Nanobody substitutions against a bacterial HTH cro/C1-type domain-containing protein

Target sequence: MIEIERGSGNVYADLGMPDAEEMRVKAQLAAKIAEIIKTRKWTQQHAARLLGMTQPKLSNMLRGQFRGVSEAKMLDCLAKLGRDVQIVVGPDRHTEAEGHIEVVFAA

Starting nanobody, numbered sequentially along its chain: QVQLQESGGGLVQPGGSLRLSCAASGSLSSFFAMGWYRQAPGKQRELVAAIIGGDDTRYADSVKGRFTISRDNAKNTVYLQMNSLKPEDTAVYYCTAFRALYDLLYWGQGTQVTVSS

Structure prediction before any mutation:
């Protein structure tokens, strides 16, 4: 039986990456873009034209090589794919610890 | 469902080599990180090697220079080439895969590697 485990909150941190929080956010955005393209059964060439990037760049992003793609570009991609994106800032944590950025996908 | 199928473990003499394989169901593009952990009896699981985005590799200090992780997207398979094996490499080796969309880490069932005279 395959064991399923939620990570410690950030798999990139578990792997020792120095930019782990940024990578976690980008990974979720890129994965959602990939899911939408797959569900629509688009070729990567067609999707790349719509999203305003080269097909090799899109292919790399959808494989998890997105360090050079900004979050702003990924939000733009989601908007071009017809998704409304809301940014919600939560309440004061009332601690000295930094807040965290999470991505939540509506059903 | 995600399925990870490990193979390639076995008994080998010190100084020998093994190649572990992990075949994943579905496209590897669904997994932005894949890797190998190991667990020796009485010890905690430890990272051995990971590949992030297909080309960013990470290794535990104890295996650096001896082990190589690689990924074949066409075959949906991750490999761990293990050279210059030592008795302390004896452990159960687990394939792992991270699915970013769901923030989930999947584990295989493990394959035994035994390095002994």

All structures and outcomes here are computed predictions, unconfirmed by experiment.

Step 1. Q: How would you characterise the impact of A50F on the bound state? A: It is predicted to be stabilised. In CDR2, Ala50 only grazes target Leu15, whereas Phe50 packs against it. Binder Gly53 also gains a backbone hydrogen bond, and Asp55 a salt bridge, to target Arg63, so the benefit may not come from the ring's packing alone. A50F enters the baseline.

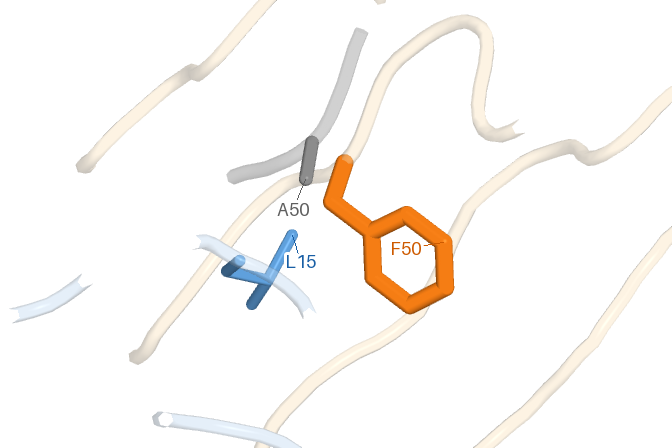
A50F beside target Leu15, with the old side chain gray, the new one orange and target residues blue. Throughout, dashed lines are the polar contacts of just the one model drawn; the text follows the consensus of the predictions, so the two can differ.

Step 2. Q: Is the F98I, Y106R variant predicted to bind less well than the baseline? A: Yes, far weaker binding is predicted. In CDR3, Phe98 rests on target Val11 and Tyr12, and Tyr106 on target Ile2 and Ile4. The variant cannot be placed with confidence. Removing two aromatic rings from hydrophobic patches is a plausible cause, but their effects cannot be separated. The baseline stands.

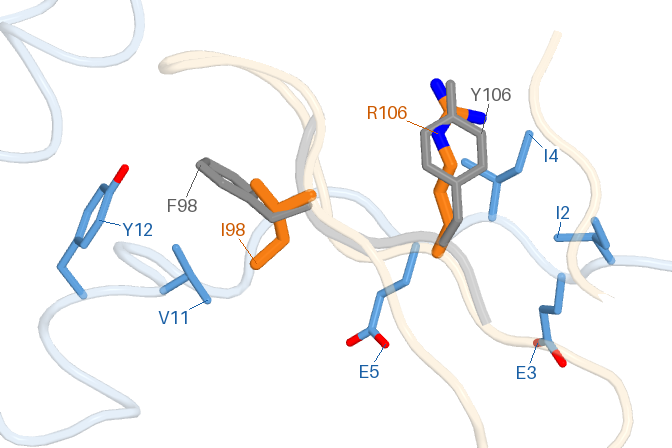
F98I and Y106R laid onto the earlier pose, with target Ile2, Ile4, Val11 and Tyr12.

Step 3. Q: Could you tell me whether I52W improves predicted affinity? A: No, predicted affinity drops sharply. CDR2's Ile52 touches target Leu15, and Trp52 reaches Met17 too. However, both of this loop's bonds to target Arg63 disappear, and binder Phe32 leaves target Leu62. The bulky indole probably shifts its neighbours. Ile52 stays.

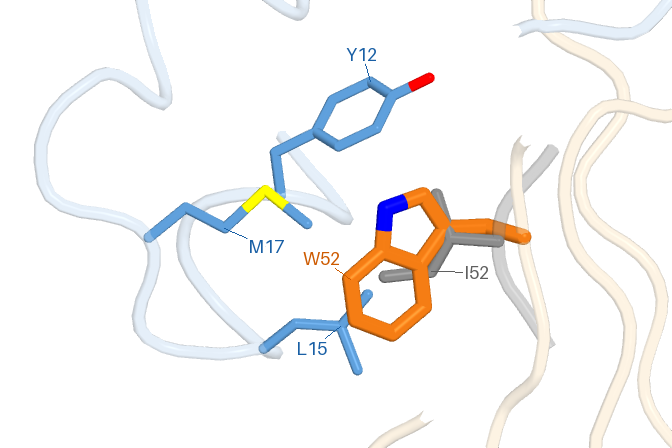
I52W with target Tyr12, Leu15 and Met17.

Step 4. Q: For F98Y, in which direction does binding change, if at all? A: Upward: modelled binding improves. Both rings pack against target Val11 and Tyr12, so the contacts do not explain the gain. The added hydroxyl may suit the partly polar surroundings. F98Y joins the baseline.

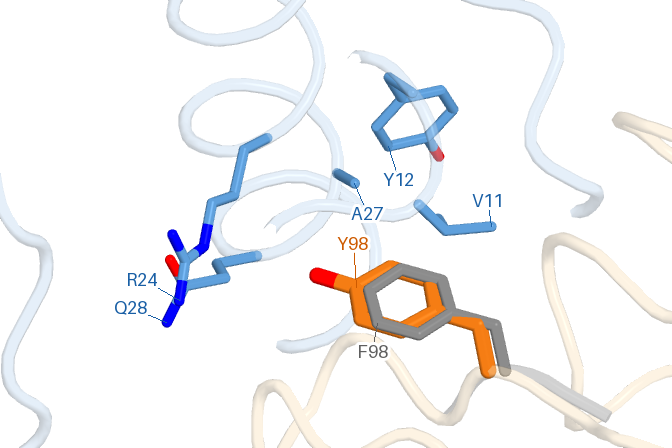
F98Y with target Val11, Tyr12, Arg24, Ala27 and Gln28.

Step 5. Q: If L101R and D103G were made, would binding suffer? A: Yes, it is predicted to suffer greatly. CDR3's Leu101 lies against target Ala31, Lys32, Glu35 and Phe105. Arg101 forms a salt bridge with Glu35 but brings positive charge near Lys32 and gives up the other packing. Gly103 forfeits Asp103's salt bridge to target Arg24 and its contact with Gln28. Either substitution could be responsible, and neither is kept.

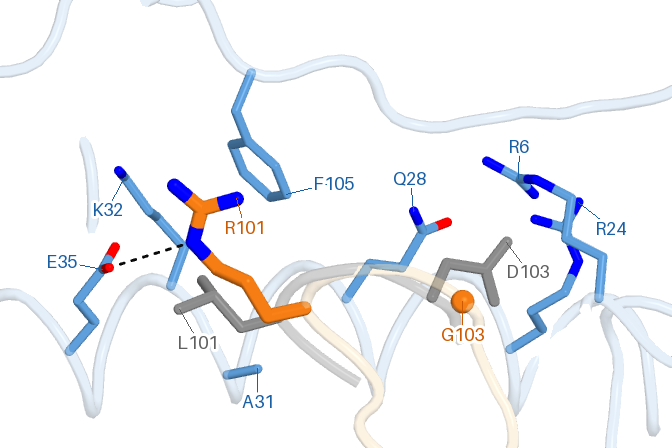
L101R and D103G with target Arg24, Gln28, Ala31, Lys32, Glu35 and Phe105.

Step 6. Q: What impact does L105I have on the bound state? A: It is essentially unaltered in the prediction. CDR3's Leu105 only brushes target Glu5. Ile105 makes a backbone-to-backbone hydrogen bond with it and touches target Gly9, but such a bond needs no particular side chain, and the swap apparently adds little. Leu105 remains.

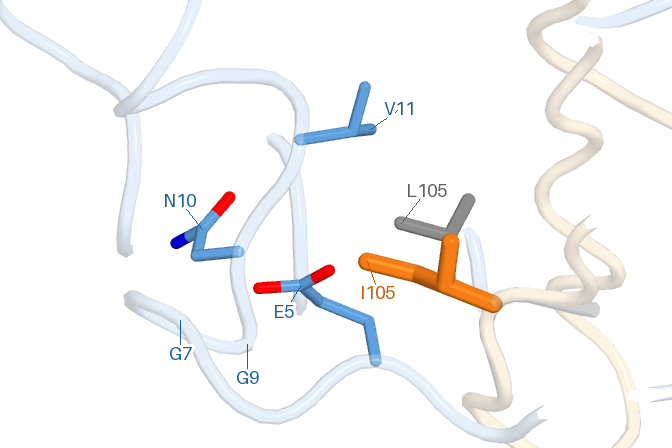
L105I with target Glu5, Gly9 and Val11.

Step 7. Q: Is weaker binding predicted with S30D and R99D? A: No, better binding is predicted. CDR1's Ser30 has no lasting target contact, whereas Asp30 packs against target Arg63, where a negative charge should be welcome. CDR3 position 99 makes no stable contact either way. Binder Leu28 now meets target Glu35 and Lys38, and Ser29 meets Ala31, although contacts with target Asp14 and Gly53's bond to Arg63 are lost. Neither substitution can be credited alone, and both join the baseline.

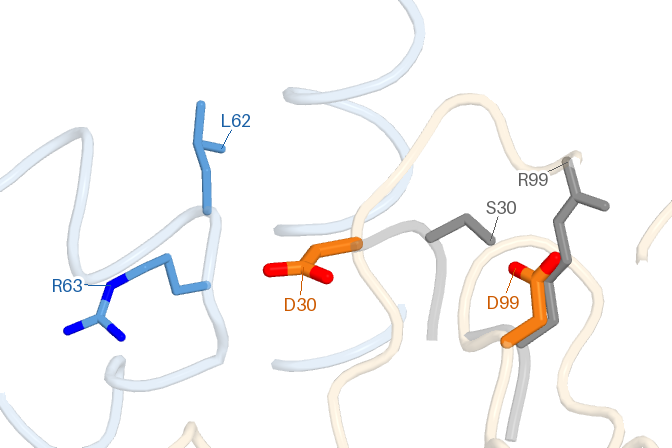
S30D and R99D with target Leu62 and Arg63.

Step 8. Q: Could you tell me whether L104V improves computed affinity? A: No, computed affinity is steady. CDR3's Leu104 rests on target Ile4. Val104 keeps that contact and adds Arg6, suggesting that a smaller hydrophobic side chain suffices. The baseline keeps Leu104.

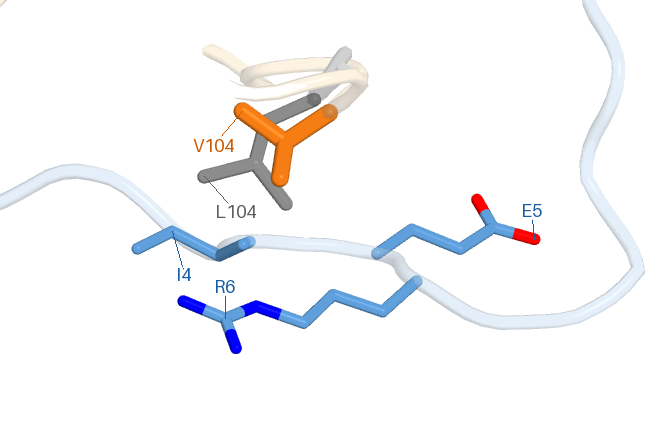
L104V with target Ile4, Glu5 and Arg6.

Step 9. Q: For A33I, in which direction does binding change, if at all? A: No real change is predicted. CDR1's Ala33 makes no consistent contact, while Ile33 reaches target Val11, Tyr12 and Leu15. Its neighbour Phe32 loses target Leu62, which may offset the new hydrophobic packing. Ala33 stays.

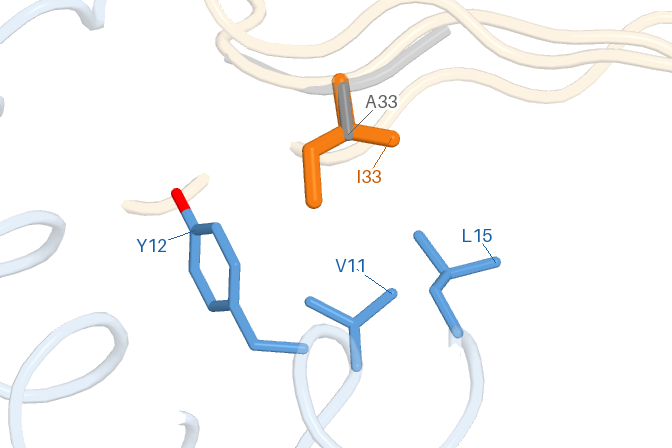
A33I with target Val11, Tyr12 and Leu15.

Step 10. Q: If Y98F were made, would binding suffer? A: Yes, it is expected to suffer. This reverses step 4, and again both rings sit on target Val11 and Tyr12. The two steps agree in favouring the hydroxyl, though the contacts do not reveal why. Tyr98 is retained.

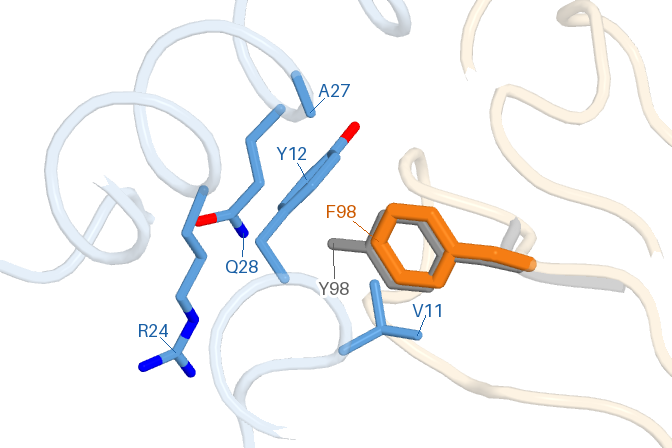
Y98F with target Val11, Tyr12, Arg24, Ala27 and Gln28.

Step 11. Q: How would you characterise the impact of S27I on the bound state? A: It is predicted to be destabilised. CDR1's Ser27 grazes target Lys38, while Ile27 finds no regular partner. Binder Leu28 and Ser29 lose their hold on target Glu35, Lys38 and Ala31, although contacts with target Asp14 and Phe105 appear elsewhere. An unpartnered hydrophobic group may unsettle the loop. Ser27 stays.

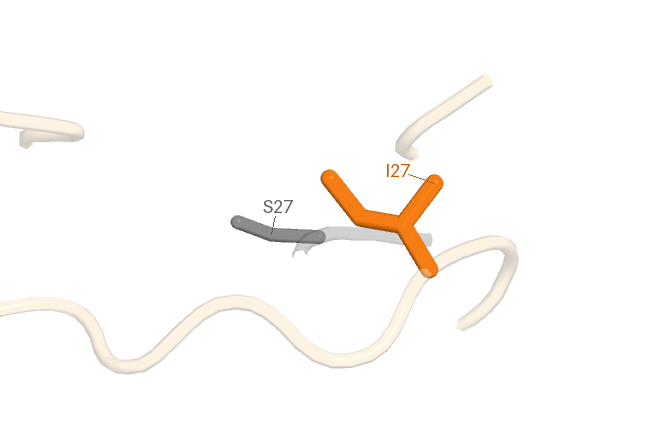
S27I, with the old binder laid onto the new pose and no target residue near enough to draw.

Step 12. Q: Would the L101M variant be expected to bind less well than the baseline? A: Yes, much weaker binding is expected. Met101 keeps leucine's contacts with target Ala31, Lys32 and Glu35 and adds Phe105, while binder Asp103 loses target Gln28. These changes hardly explain so large a drop. Leucine's branched, less flexible shape may fit this helix better, and it is kept.

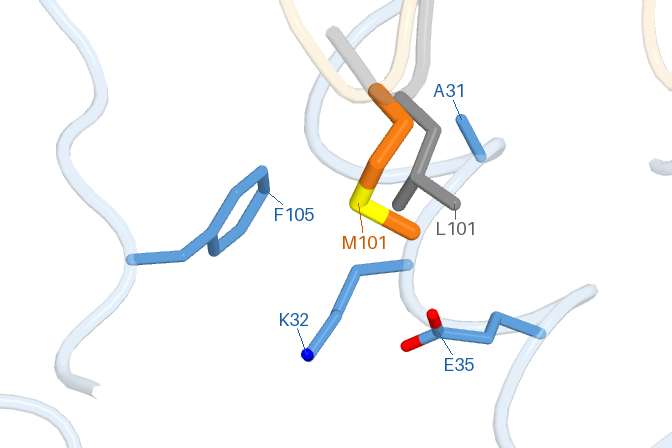
L101M with target Ala31, Lys32, Glu35 and Phe105.

Step 13. Q: Could you tell me whether F50A with L104V improves predicted affinity? A: No, predicted affinity is about the same. Ala50 packs against target Leu15 as Phe50 does, and Val104 trades target Ile4 for glancing contact with Glu5 and Arg6. Since L104V alone is neutral, the ring that helps in step 1 seems dispensable in this setting. The baseline is unchanged.

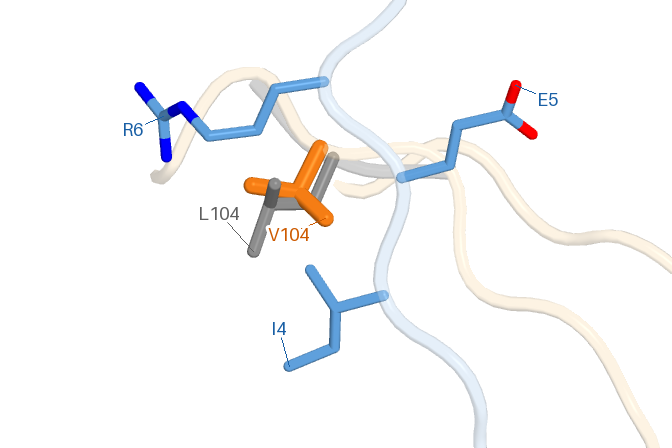
L104V with target Ile4, Glu5 and Arg6.

Step 14. Q: For L105N, in which direction does binding change, if at all? A: Modelled binding stays level. Binder Leu105 skims target Ile4, Glu5 and Val11, whereas Asn105 hydrogen-bonds to the backbone of target Gly9. The Leu28 and Ser29 contacts vanish as in step 11, this time without net cost, so their loss alone may not explain that result. Leu105 stays.

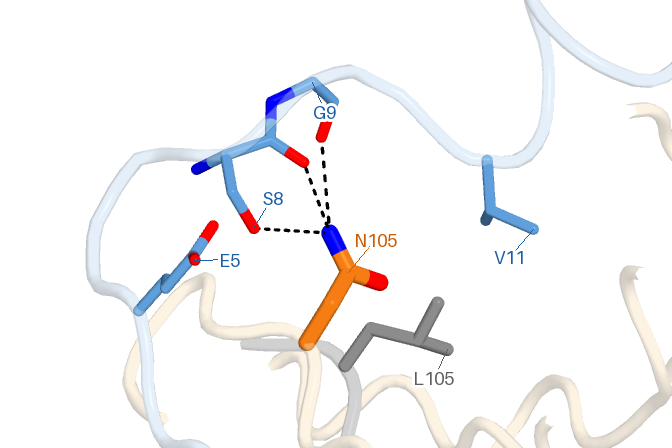
L105N with target Glu5, Ser8, Gly9 and Val11.

Step 15. Q: If A33I and L104V were made together, would binding suffer? A: No, it is expected to hold steady. Ile33 again covers target Val11, Tyr12 and Leu15, while Val104 only just reaches Ile4. Binder Asp30, Phe32 and Tyr98 lose target Arg63, Leu62 and Tyr12, respectively, so packing seems to be redistributed rather than increased. Neither substitution is adopted.

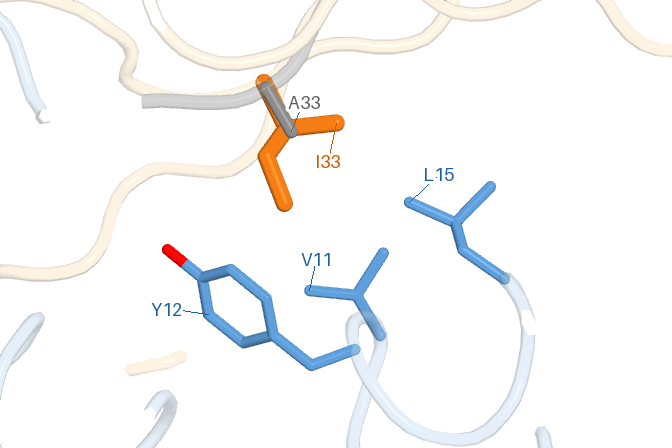
A33I with target Val11, Tyr12 and Leu15.

Step 16. Q: What impact does F32N have on the bound state? A: It is predicted to be severely destabilised. CDR1's Phe32 nestles among target Ala27, Ala30, Ala31, Leu62, Arg63, Gly64 and Phe66. Asn32 merely brushes target Tyr12 and Ala27, and the packing of binder Leu28 and Ser29 is lost. A small polar amide probably cannot fill this largely hydrophobic pocket. Phe32 stays.

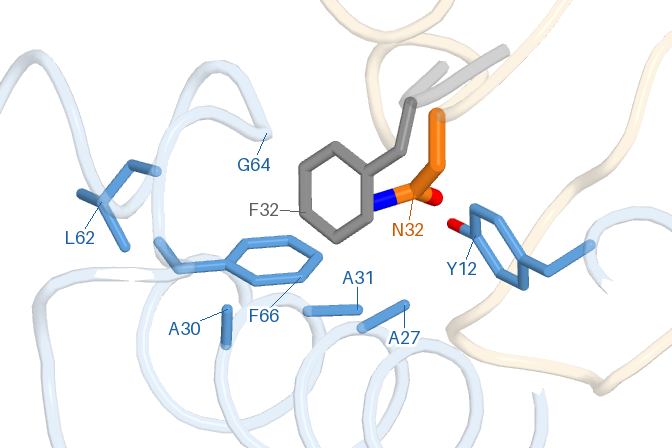
F32N with target Tyr12, Ala27, Ala30, Ala31, Leu62, Gly64 and Phe66.

The best design is the baseline from step 7, carrying S30D, A50F, F98Y and R99D. It has a confidently modelled interface and is predicted to bind far better than the starting nanobody.

Final sequence: QVQLQESGGGLVQPGGSLRLSCAASGSLSDFFAMGWYRQAPGKQRELVAFIIGGDDTRYADSVKGRFTISRDNAKNTVYLQMNSLKPEDTAVYYCTAYDALYDLLYWGQGTQVTVSS

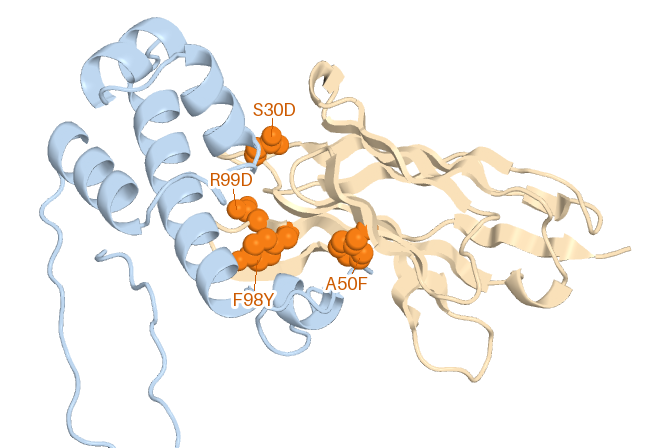
The final complex, with the target pale blue, the binder pale orange and side chains that differ from the start as orange spheres.

For this target, the predictions favour a binder with a large hydrophobic ring, Phe32, in the pocket around target Ala27, Ala31, Leu62 and Phe66. They prefer tyrosine to phenylalanine at binder position 98, over target Val11 and Tyr12, and leucine at 101, against the helix bearing target Ala31, Lys32 and Glu35. Binder Leu47, Phe50 and Ile52 cover target Leu15, although the ring at 50 is not always needed.

Asp30 and Asp99 are favoured as a pair. Asp103, opposite target Arg24, and Tyr106, on target Ile4, also look worth keeping, though neither is tested alone. Binder positions 33, 104 and 105 tolerate the substitutions tried without benefit.

The predictions disfavour a small polar side chain at binder position 32, tryptophan at 52, methionine at 101 and isoleucine at 27, as well as the pairs F98I with Y106R and L101R with D103G. Extra contacts alone do not ensure better predicted binding, especially when they displace existing ones.